# Minibinder mutations against an IS110-like transposase protein

The starting design is an 82-residue helical minibinder that rests on a largely helical surface of its target, a bacterial transposase IS110-like N-terminal domain-containing protein.

Target sequence: MHGKNYNKQIAKRQRVKRTTLVIGMDIGNEFNAMCLMNKDGEVLGKYSRIYNSRKGFNFFSKIIEAMKKKKGFKDVLIGMEPTGHYWRKIAYFGKDKGYEVRFVRTTALRHQRELDESSSAKSDIRDAVTIANITREGKYIDTVIEDGVFRQLRTLAHVWNGYRDTTQVQSMH

Starting design: MSKKSKSEKLLYKFLREIADEVGEDSEDFEDFFSVGERKIKKAKSKEEKEFLEDVLKILKKLSPDFADASIFMREIRRVLNQ

Here is the predicted structure of the unmutated complex.
């Protein structure tokens, strides 16, 4: 039985608990659209536009922390599509606040839009809801945000280590 | 924890010393890079200086991915503890 991928999907779904605040973020140049959702897919509060600025990010965390207090959530799971460069600032800001940030494939978002074609919500709000739904169902990828950001530093240290180790002290990992 | 090479130890020492001098509450990248440049001038050898200059160049390329220097320094510390 080929159960490894199936069991990984079950585990990702089970990671989302009744105490998990799920967030869908539709990343944009000027602002990011945010949808808050519980495990069961209930949209919580009003949709928010989170501008790509310190004030916008502070507002973002205020909304999340207020909802955590109001509804008793214990952890936060944010889904977003990592296209372009605009996702990085809010993703690192969220990580710094202790929120879990995960990524949704473009293909998954496109597929879900086709299933939701009858929605009357505005486009940016609809995408945020769609991303939140994908996220609460555990349909995000395993890759975490730290991958690739410091890869250049690790590569430099590895190459430099090999050169220095070759000329001074033997060292290869 | 993995064993660190001499180069990794130098990288981590450099980053830790900058972050400690600048402090966790600094929001200004200019403070971070200015401290880094001062420490590079005090490097013990030409090879060490060149390595740290390459490190600083990479850090300058990465900094726009962060809202401010305090978040950047905290992320550096997280990476250092891996």
């Amino acid at each position: 039985m080929h159960g490894k991928n199936y069991n990984k999907q079950i585990a990702k779904r089970q990671r989302v608990k009744r105490t998990t605040l799920v967030i869908g973020m539709d990343i944009g140049n000027e602002f990011n659209a945010m949808c808050l959702m519980n495990k069961d897919g209930e949209v919580l509060g009003k949709y928010s536009r989170i501008y790509n600025s310190r004030k916008g990010f502070n507002f973002f965390s205020k909304i999340i922390e207020a909802m955590k207090k109001k509804k008793g959530f214990k952890d936060v799971l944010i889904g977003m599509e990592p296209t372009g460069h605009y996702w990085r600032k809010i993703a690192y800001f969220g990580k710094d606040k202790g929120y879990e940030v995960r990524f949704v494939r473009t293909t998954a978002l496109r597929h879900q839009r086709e299933l939701d074609e009858s929605s009357s919500a505005k486009s940016d709000i609809r995408d945020a809801v769609t991303i939140a739904n994908i996220t609460r169902e555990g349909k995000y990828i395993d890759t975490v945000i730290e991958d690739g950001v410091f890869r250049q530093l690790r590569t430099l240290a590895h190459v430099w280590n090999g050169y220095r180790d070759t000329t001074q002290v033997q060292s290869m990992h | 924890m993995s064993k660190k090479s001499k180069s990794e130890k130098l990288l981590y020492k450099f980053l830790r010393e900058i972050a400690d001098e600048v402090g966790e509450d600094s929001e200004d990248f200019e403070d971070f890079f200015s401290v880094g440049e001062r420490k590079i001038k005090k490097a013990k050898s030409k090879e060490e200086k060149e390595f740290l200059e390459d490190v600083l160049k990479i850090l300058k390329k990465l900094s726009p991915d962060f809202a401010d220097a305090s978040i950047f320094m905290r992320e550096i510390r997280r990476v250092l503890n891996q």

The binder's helix 3 lays Phe51, Ile58 and Leu62 along the target stretch from Val149 to Trp160. The following loop and helix 4 cover target Phe57, Tyr92, Phe93 and Phe150, and salt bridges reach target Arg54, Arg88, Lys95 and Asp96. All structures and binding outcomes here come from computer prediction, not measurement.

## 1. Position 65

The first variant has tyrosine in place of binder Asp65, which forms a salt bridge with target Arg88. Predicted binding is essentially unchanged, so the starting design remains the running best. The ring lies against target Arg88, Tyr92 and Asp147, and this wider contact may offset the lost charge pair.

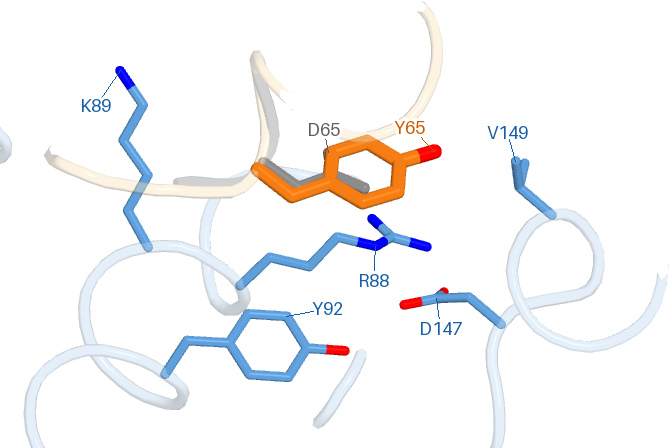
Tyrosine in place of binder Asp65 near target Arg88, Tyr92 and Asp147, with the old side chain gray, the new one orange and target residues blue. Only one of the repeated predictions is pictured each time, with dashes for its possible hydrogen bonds; a bond that most other predictions lack is treated as absent in the text.

## 2. Positions 8, 11 and 48

The binder takes tryptophan in place of Glu8 and methionine in place of both Leu11 and Glu48. Glu8 grazes target Ala157, Leu11 grazes target Leu153 and Ala157, and Glu48 has no lasting contact.

Together they are predicted to boost binding, and all three enter the running best. Met11 settles against target Leu153 and Ala157, while Trp8 only brushes target Ala157 and Met48 target Trp160. Flexible methionine may fill the nonpolar patch better than leucine, but its effect is not isolated.

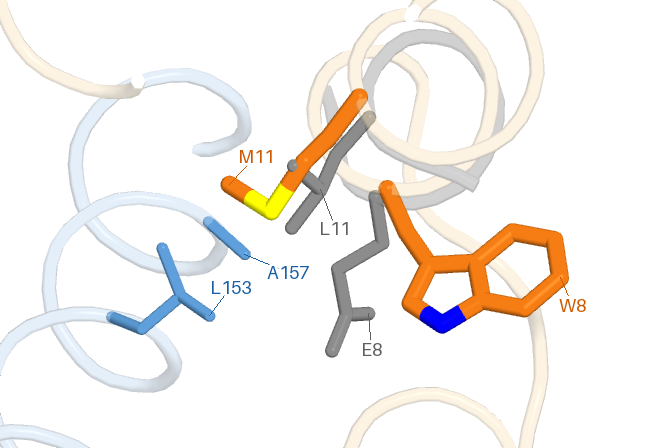
Methionine in place of binder Leu11 and tryptophan in place of Glu8, with target Leu153 and Ala157.

## 3. Position 65

Tyrosine goes in place of Asp65 on the updated binder. Here the aspartate pairs with target Arg88, touches target Tyr92 and sits near the like charge of target Asp147.

The mutation is predicted to diminish binding sharply and is dropped. The binder has no reliable placement, so contacts cannot explain the result. Since the same mutation was neutral earlier, its effect seems to depend on the surrounding sequence.

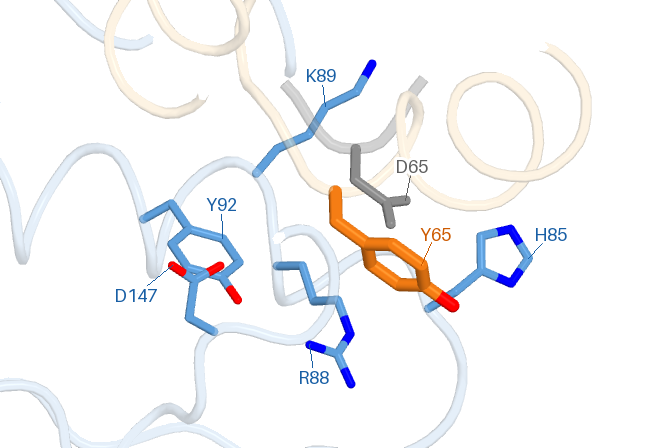
Tyrosine in place of binder Asp65, with target Arg88, Lys89, Tyr92 and Asp147.

## 4. Positions 6 and 47

This variant has glutamate in place of binder Lys6 and aspartate in place of Glu47. Lys6 forms a salt bridge with target Asp165, while Glu47 pairs with target Arg164 and leans on target Trp160.

Binding is predicted to diminish steeply, and neither mutation is kept. No dependable arrangement of the complex emerges. The charge reversal could repel target Asp165, and the shorter acid may fall short of target Arg164.

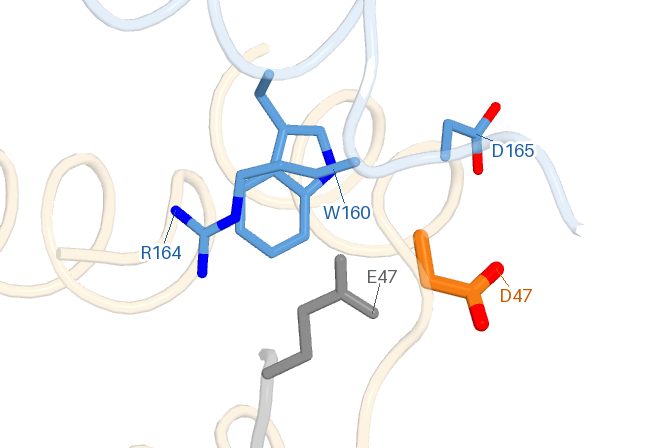
Aspartate in place of binder Glu47, overlaid on the earlier design's pose, with target Trp160, Arg164 and Asp165.

## 5. Positions 61 and 66

Arginine goes in place of binder Lys61, which skims target Val149 and Gln152. Methionine goes in place of Phe66, a loop residue lying against target Tyr92 and Phe150.

The pair is predicted to diminish binding greatly, leaving the running best as it was. Arg61 hydrogen-bonds to target Gln152, but Met66 loses target Phe150, and binder Glu27 loses its salt bridge to target Arg54. A ring may be needed to span the two target aromatics, although Arg61 could share the blame.

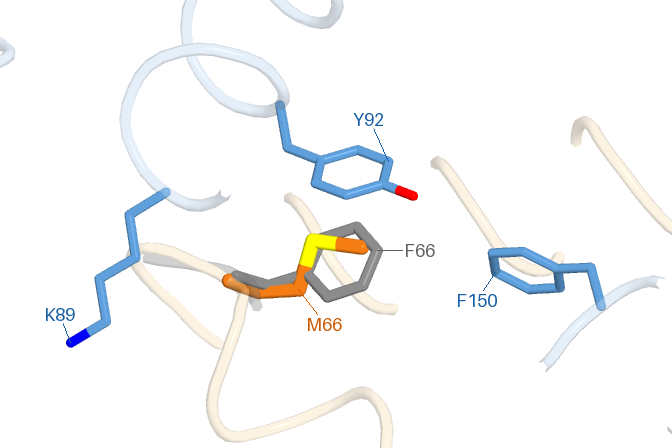
Methionine in place of binder Phe66, with target Lys89, Tyr92 and Phe150.

## 6. Position 51

The sole mutation is isoleucine in place of binder Phe51, which rests on target Leu156 and Trp160. It is predicted to diminish binding and is set aside. Ile51 keeps target Trp160 but loses Leu156, and the binder's N-terminal end lets go of target Asn161. The smaller, branched side chain probably cannot cover the same surface as the ring.

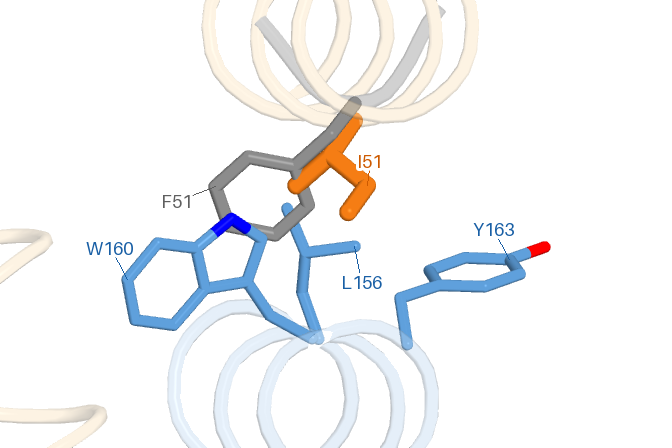
Isoleucine in place of binder Phe51, with target Leu156, Trp160 and Tyr163.

## 7. Position 67

Isoleucine goes in place of binder Ala67, a loop residue touching target Phe57. The change is predicted to boost binding and joins the running best. Ile67 reaches target Ser53 and Arg54 as well as Phe57. It likely fills space that alanine leaves open, outweighing the hydrogen bonds that binder Ser7 loses to the target backbone.

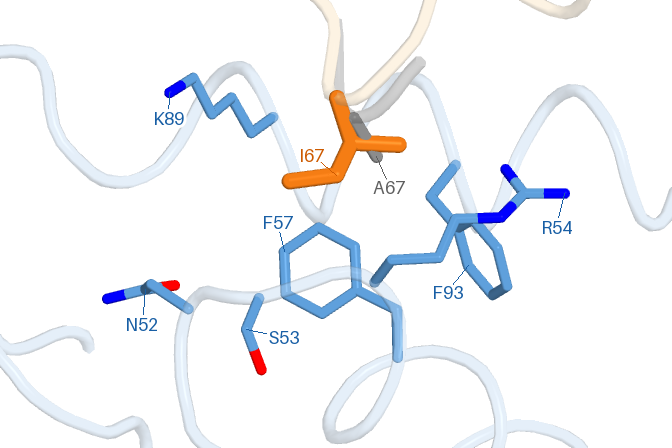
Isoleucine in place of binder Ala67, with target Ser53, Arg54, Phe57 and Phe93.

## 8. Positions 51, 71 and 75

The binder receives glutamine in place of Phe51, methionine in place of Ile71 and arginine in place of Glu75. Phe51 covers target Leu156 and Trp160, and Ile71 meets target Phe93 and Asp96. Glu75 lies against target Tyr92 and Phe150 while pairing with target Lys95.

This combination is predicted to diminish binding severely and is discarded. The binder's position on the target becomes uncertain. Plausibly, glutamine is too polar for its patch and arginine is repelled by target Lys95, but the effects cannot be separated.

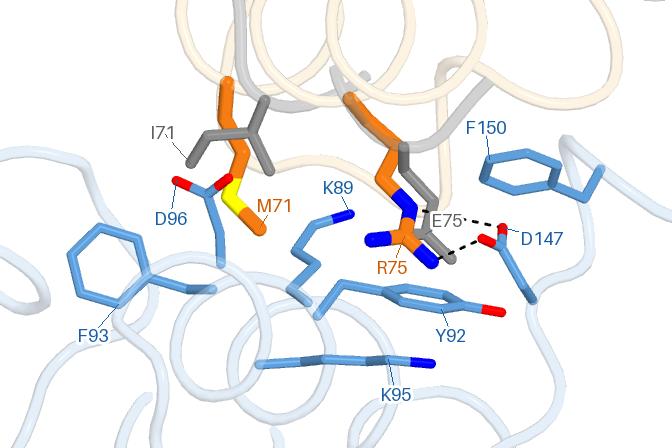
Arginine in place of binder Glu75 and methionine in place of Ile71, with target Tyr92, Phe93, Lys95, Asp96 and Phe150.

## 9. Positions 62, 74 and 80

Here the binder has methionine in place of Leu62, serine in place of Arg74 and tyrosine in place of Leu80. Leu62 contacts target Val149 and Phe150, Arg74 forms a salt bridge with target Asp96, and Leu80 makes no consistent contact.

The mutations are predicted to diminish binding by a wide margin, and none is retained. Met62 keeps leucine's partners, Tyr80 stays off the interface, and Ser74 only grazes target Asp96. The broken salt bridge is a likely contributor, though not a proven one.

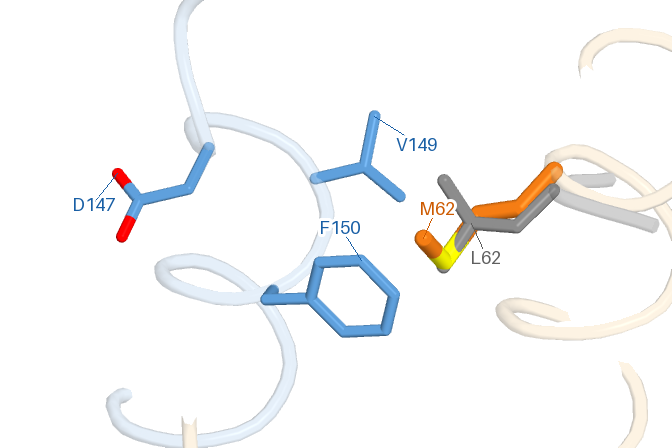
Methionine in place of binder Leu62, with target Asp147, Val149 and Phe150.

## 10. Positions 48 and 62

Isoleucine goes in place of binder Met48, which brushes target Trp160, and asparagine in place of Leu62, the neighbor of target Val149 and Phe150.

Binding is predicted to diminish, so the running best stands. Ile48 makes no lasting contact. Asn62 keeps target Val149 and hydrogen-bonds to target Gln152, but loses Phe150. A polar amide is probably a poor substitute on this hydrophobic surface.

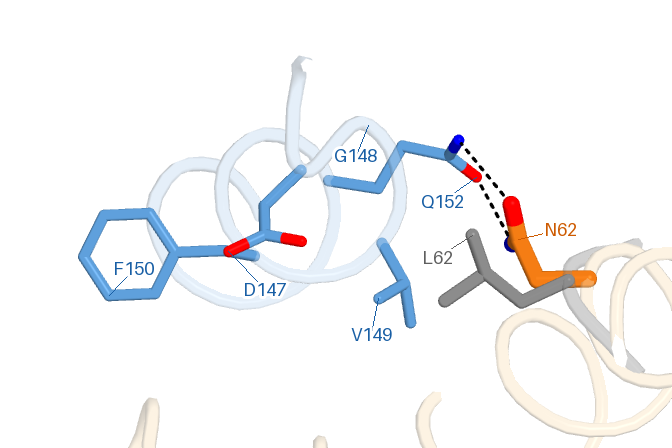
Asparagine in place of binder Leu62, with target Val149, Phe150 and Gln152.

## 11. Position 48

This variant restores glutamate in place of binder Met48, at the fringe of target Trp160. Binding is predicted to hold about level, and methionine stays. Glutamate makes the same glancing contact, which suggests that the gain in variant 2 came mainly from position 8, position 11 or both.

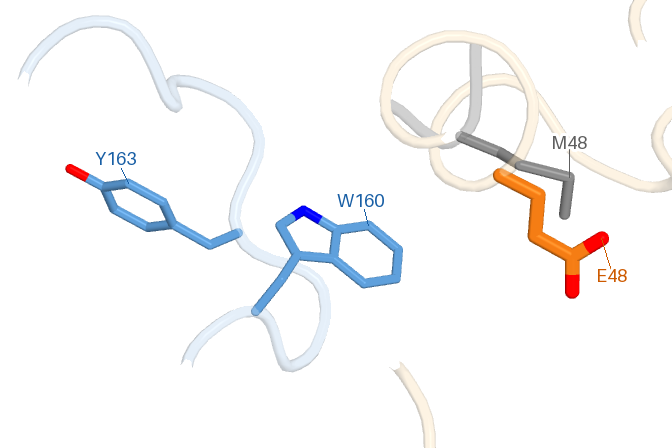
Glutamate in place of binder Met48, with target Trp160 and Tyr163.

## 12. Positions 51, 58 and 65

The binder's helix 3 takes valine in place of Phe51, threonine in place of Ile58 and glutamate in place of Asp65. Phe51 touches target Leu156 and Trp160, and Ile58 touches target Gln152, Leu153 and Leu156. Asp65 meets target Arg88 and Tyr92, with a backbone hydrogen bond to target Lys89.

The set is predicted to diminish binding and is not adopted. The binder shifts, engaging target Tyr163 and breaking the salt bridge from its Glu27 to target Arg54. Glu65 pairs with target Arg88 and Arg151, but Val51 loses target Leu156 and Thr58 loses target Leu153. Thinner hydrophobic coverage may outweigh the added charge pair.

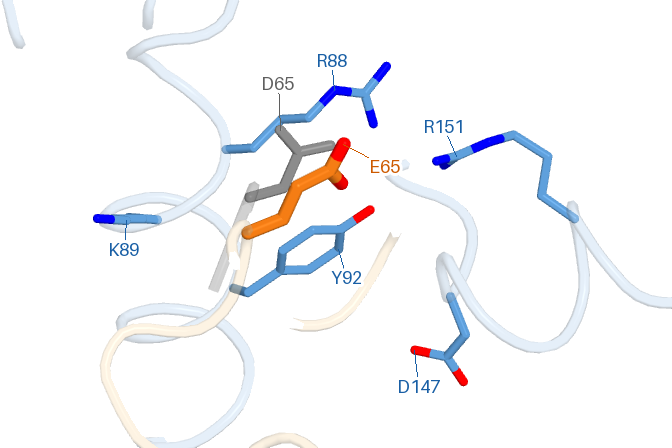
Glutamate in place of binder Asp65, with target Arg88, Tyr92, Asp147 and Arg151.

## 13. Positions 59 and 62

Valine goes in place of binder Leu59, which touches target Leu153, and methionine in place of Leu62, which touches target Val149 and Phe150.

These mutations are predicted to diminish binding, and both leucines stay. Val59 appears too short to reach the target. Met62 preserves its contacts, but it also occurs in variant 9, so a cost from methionine cannot be excluded.

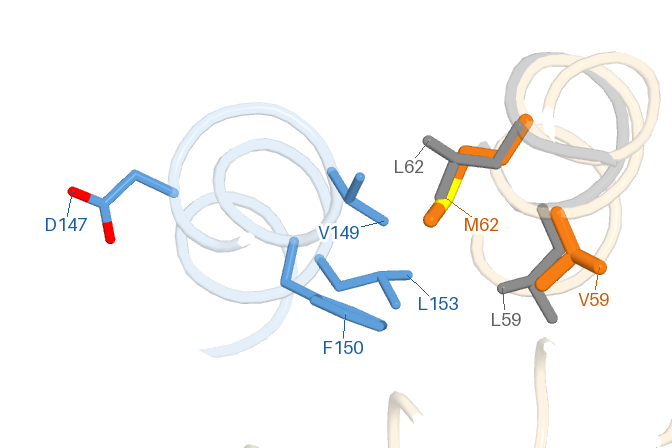
Methionine in place of binder Leu62 and valine in place of Leu59, with target Val149, Phe150 and Leu153.

## 14. Positions 71 and 76

The binder's helix 4 receives leucine in place of Ile71 and methionine in place of Ile76. Ile71 sits against target Phe93 and Asp96, while Ile76 lightly touches target Phe150 and Leu153.

The pair is predicted to diminish binding drastically and is left behind. Leu71 adds target Tyr92 and Met76 rests on target Phe150, but binder Asp65 loses target Tyr92 and its salt bridge to Arg88. The new shapes may disturb the neighboring fit, though the contacts hardly explain so large a drop.

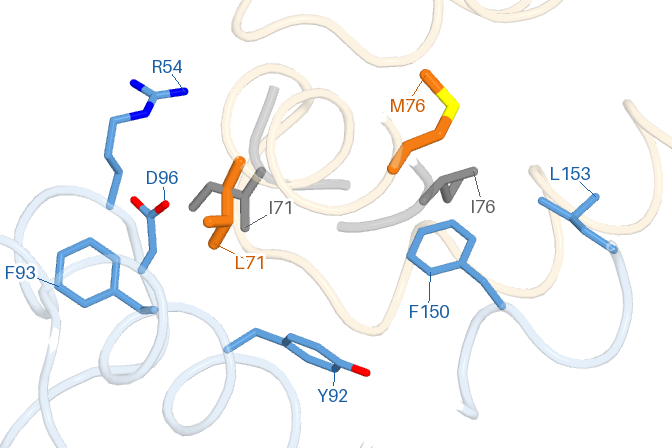
Leucine in place of binder Ile71 and methionine in place of Ile76, with target Tyr92, Phe93, Asp96, Phe150 and Leu153.

## 15. Positions 54 and 65

Glutamine goes in place of binder Asp54, which skims target Leu156, and tyrosine in place of Asp65. Asp65 pairs with target Arg88, touches target Tyr92 and makes a backbone hydrogen bond with target Lys89.

The two are predicted to boost binding, and both are carried forward. Gln54, longer and uncharged, lies against target Leu156. Tyr65 keeps the backbone bond, contacts target Arg88, Tyr92 and Asp147, and hydrogen-bonds to Asp147. Tyrosine alone was neutral or very harmful in earlier designs, so the gain may come from Gln54 or depend on a setting that now includes Ile67.

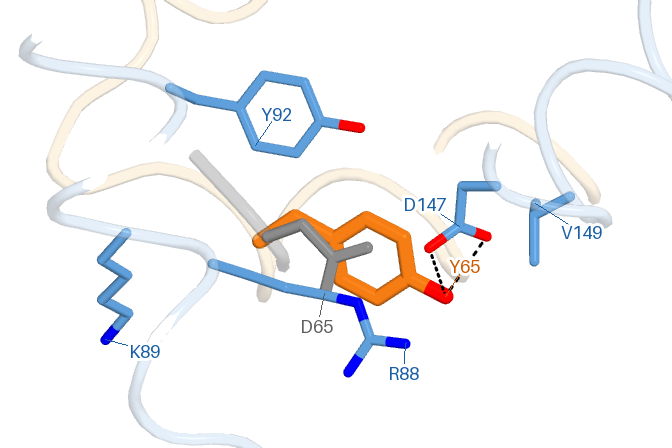
Tyrosine in place of binder Asp65, with target Arg88, Lys89, Tyr92 and Asp147.

## The final design and what the target wants

Variant 15 is the best overall, carrying Trp8, Met11, Met48, Gln54, Tyr65 and Ile67. It is predicted to bind far better than the starting design, with a confidently modelled interface.

Final design: MSKKSKSWKLMYKFLREIADEVGEDSEDFEDFFSVGERKIKKAKSKEMKEFLEQVLKILKKLSPYFIDASIFMREIRRVLNQ

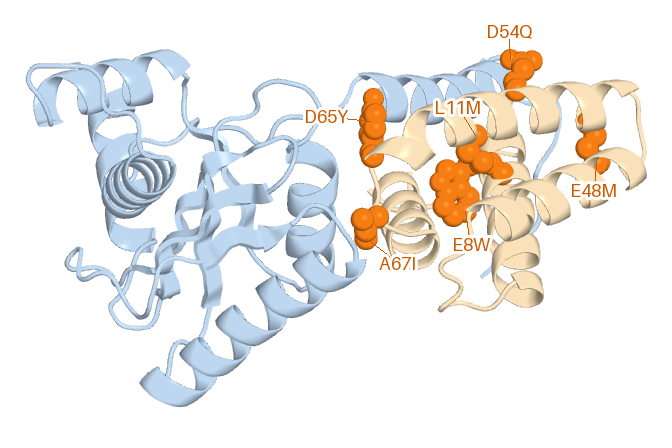
The final complex, with the target pale blue, the binder pale orange and side chains that differ from the start as orange spheres.

The predictions favor full hydrophobic coverage of the target from Val149 to Trp160, supplied by binder Met11, Phe51, Ile58, Leu59 and Leu62. In the binder's loop, they favor aromatic Phe66 against target Tyr92 and Phe150, and the bulk of Ile67 against target Phe57. Only positions 51 and 67 among these were changed alone, so the evidence is clearest there.

Around this core, the favored design keeps binder Glu27 and Asp68 opposite target Arg54, binder Arg74 opposite target Asp96, and binder Glu75 opposite target Lys95. Binder position 48 accepts methionine or glutamate, while Tyr65 is favored only in company with Gln54 and Ile67.

The predictions argue against shrinking the hydrophobic side chains or making them polar, and against removing or reversing the charges at binder positions 6, 74 and 75. Even conservative replacement of binder Ile71 and Ile76 together is disfavored.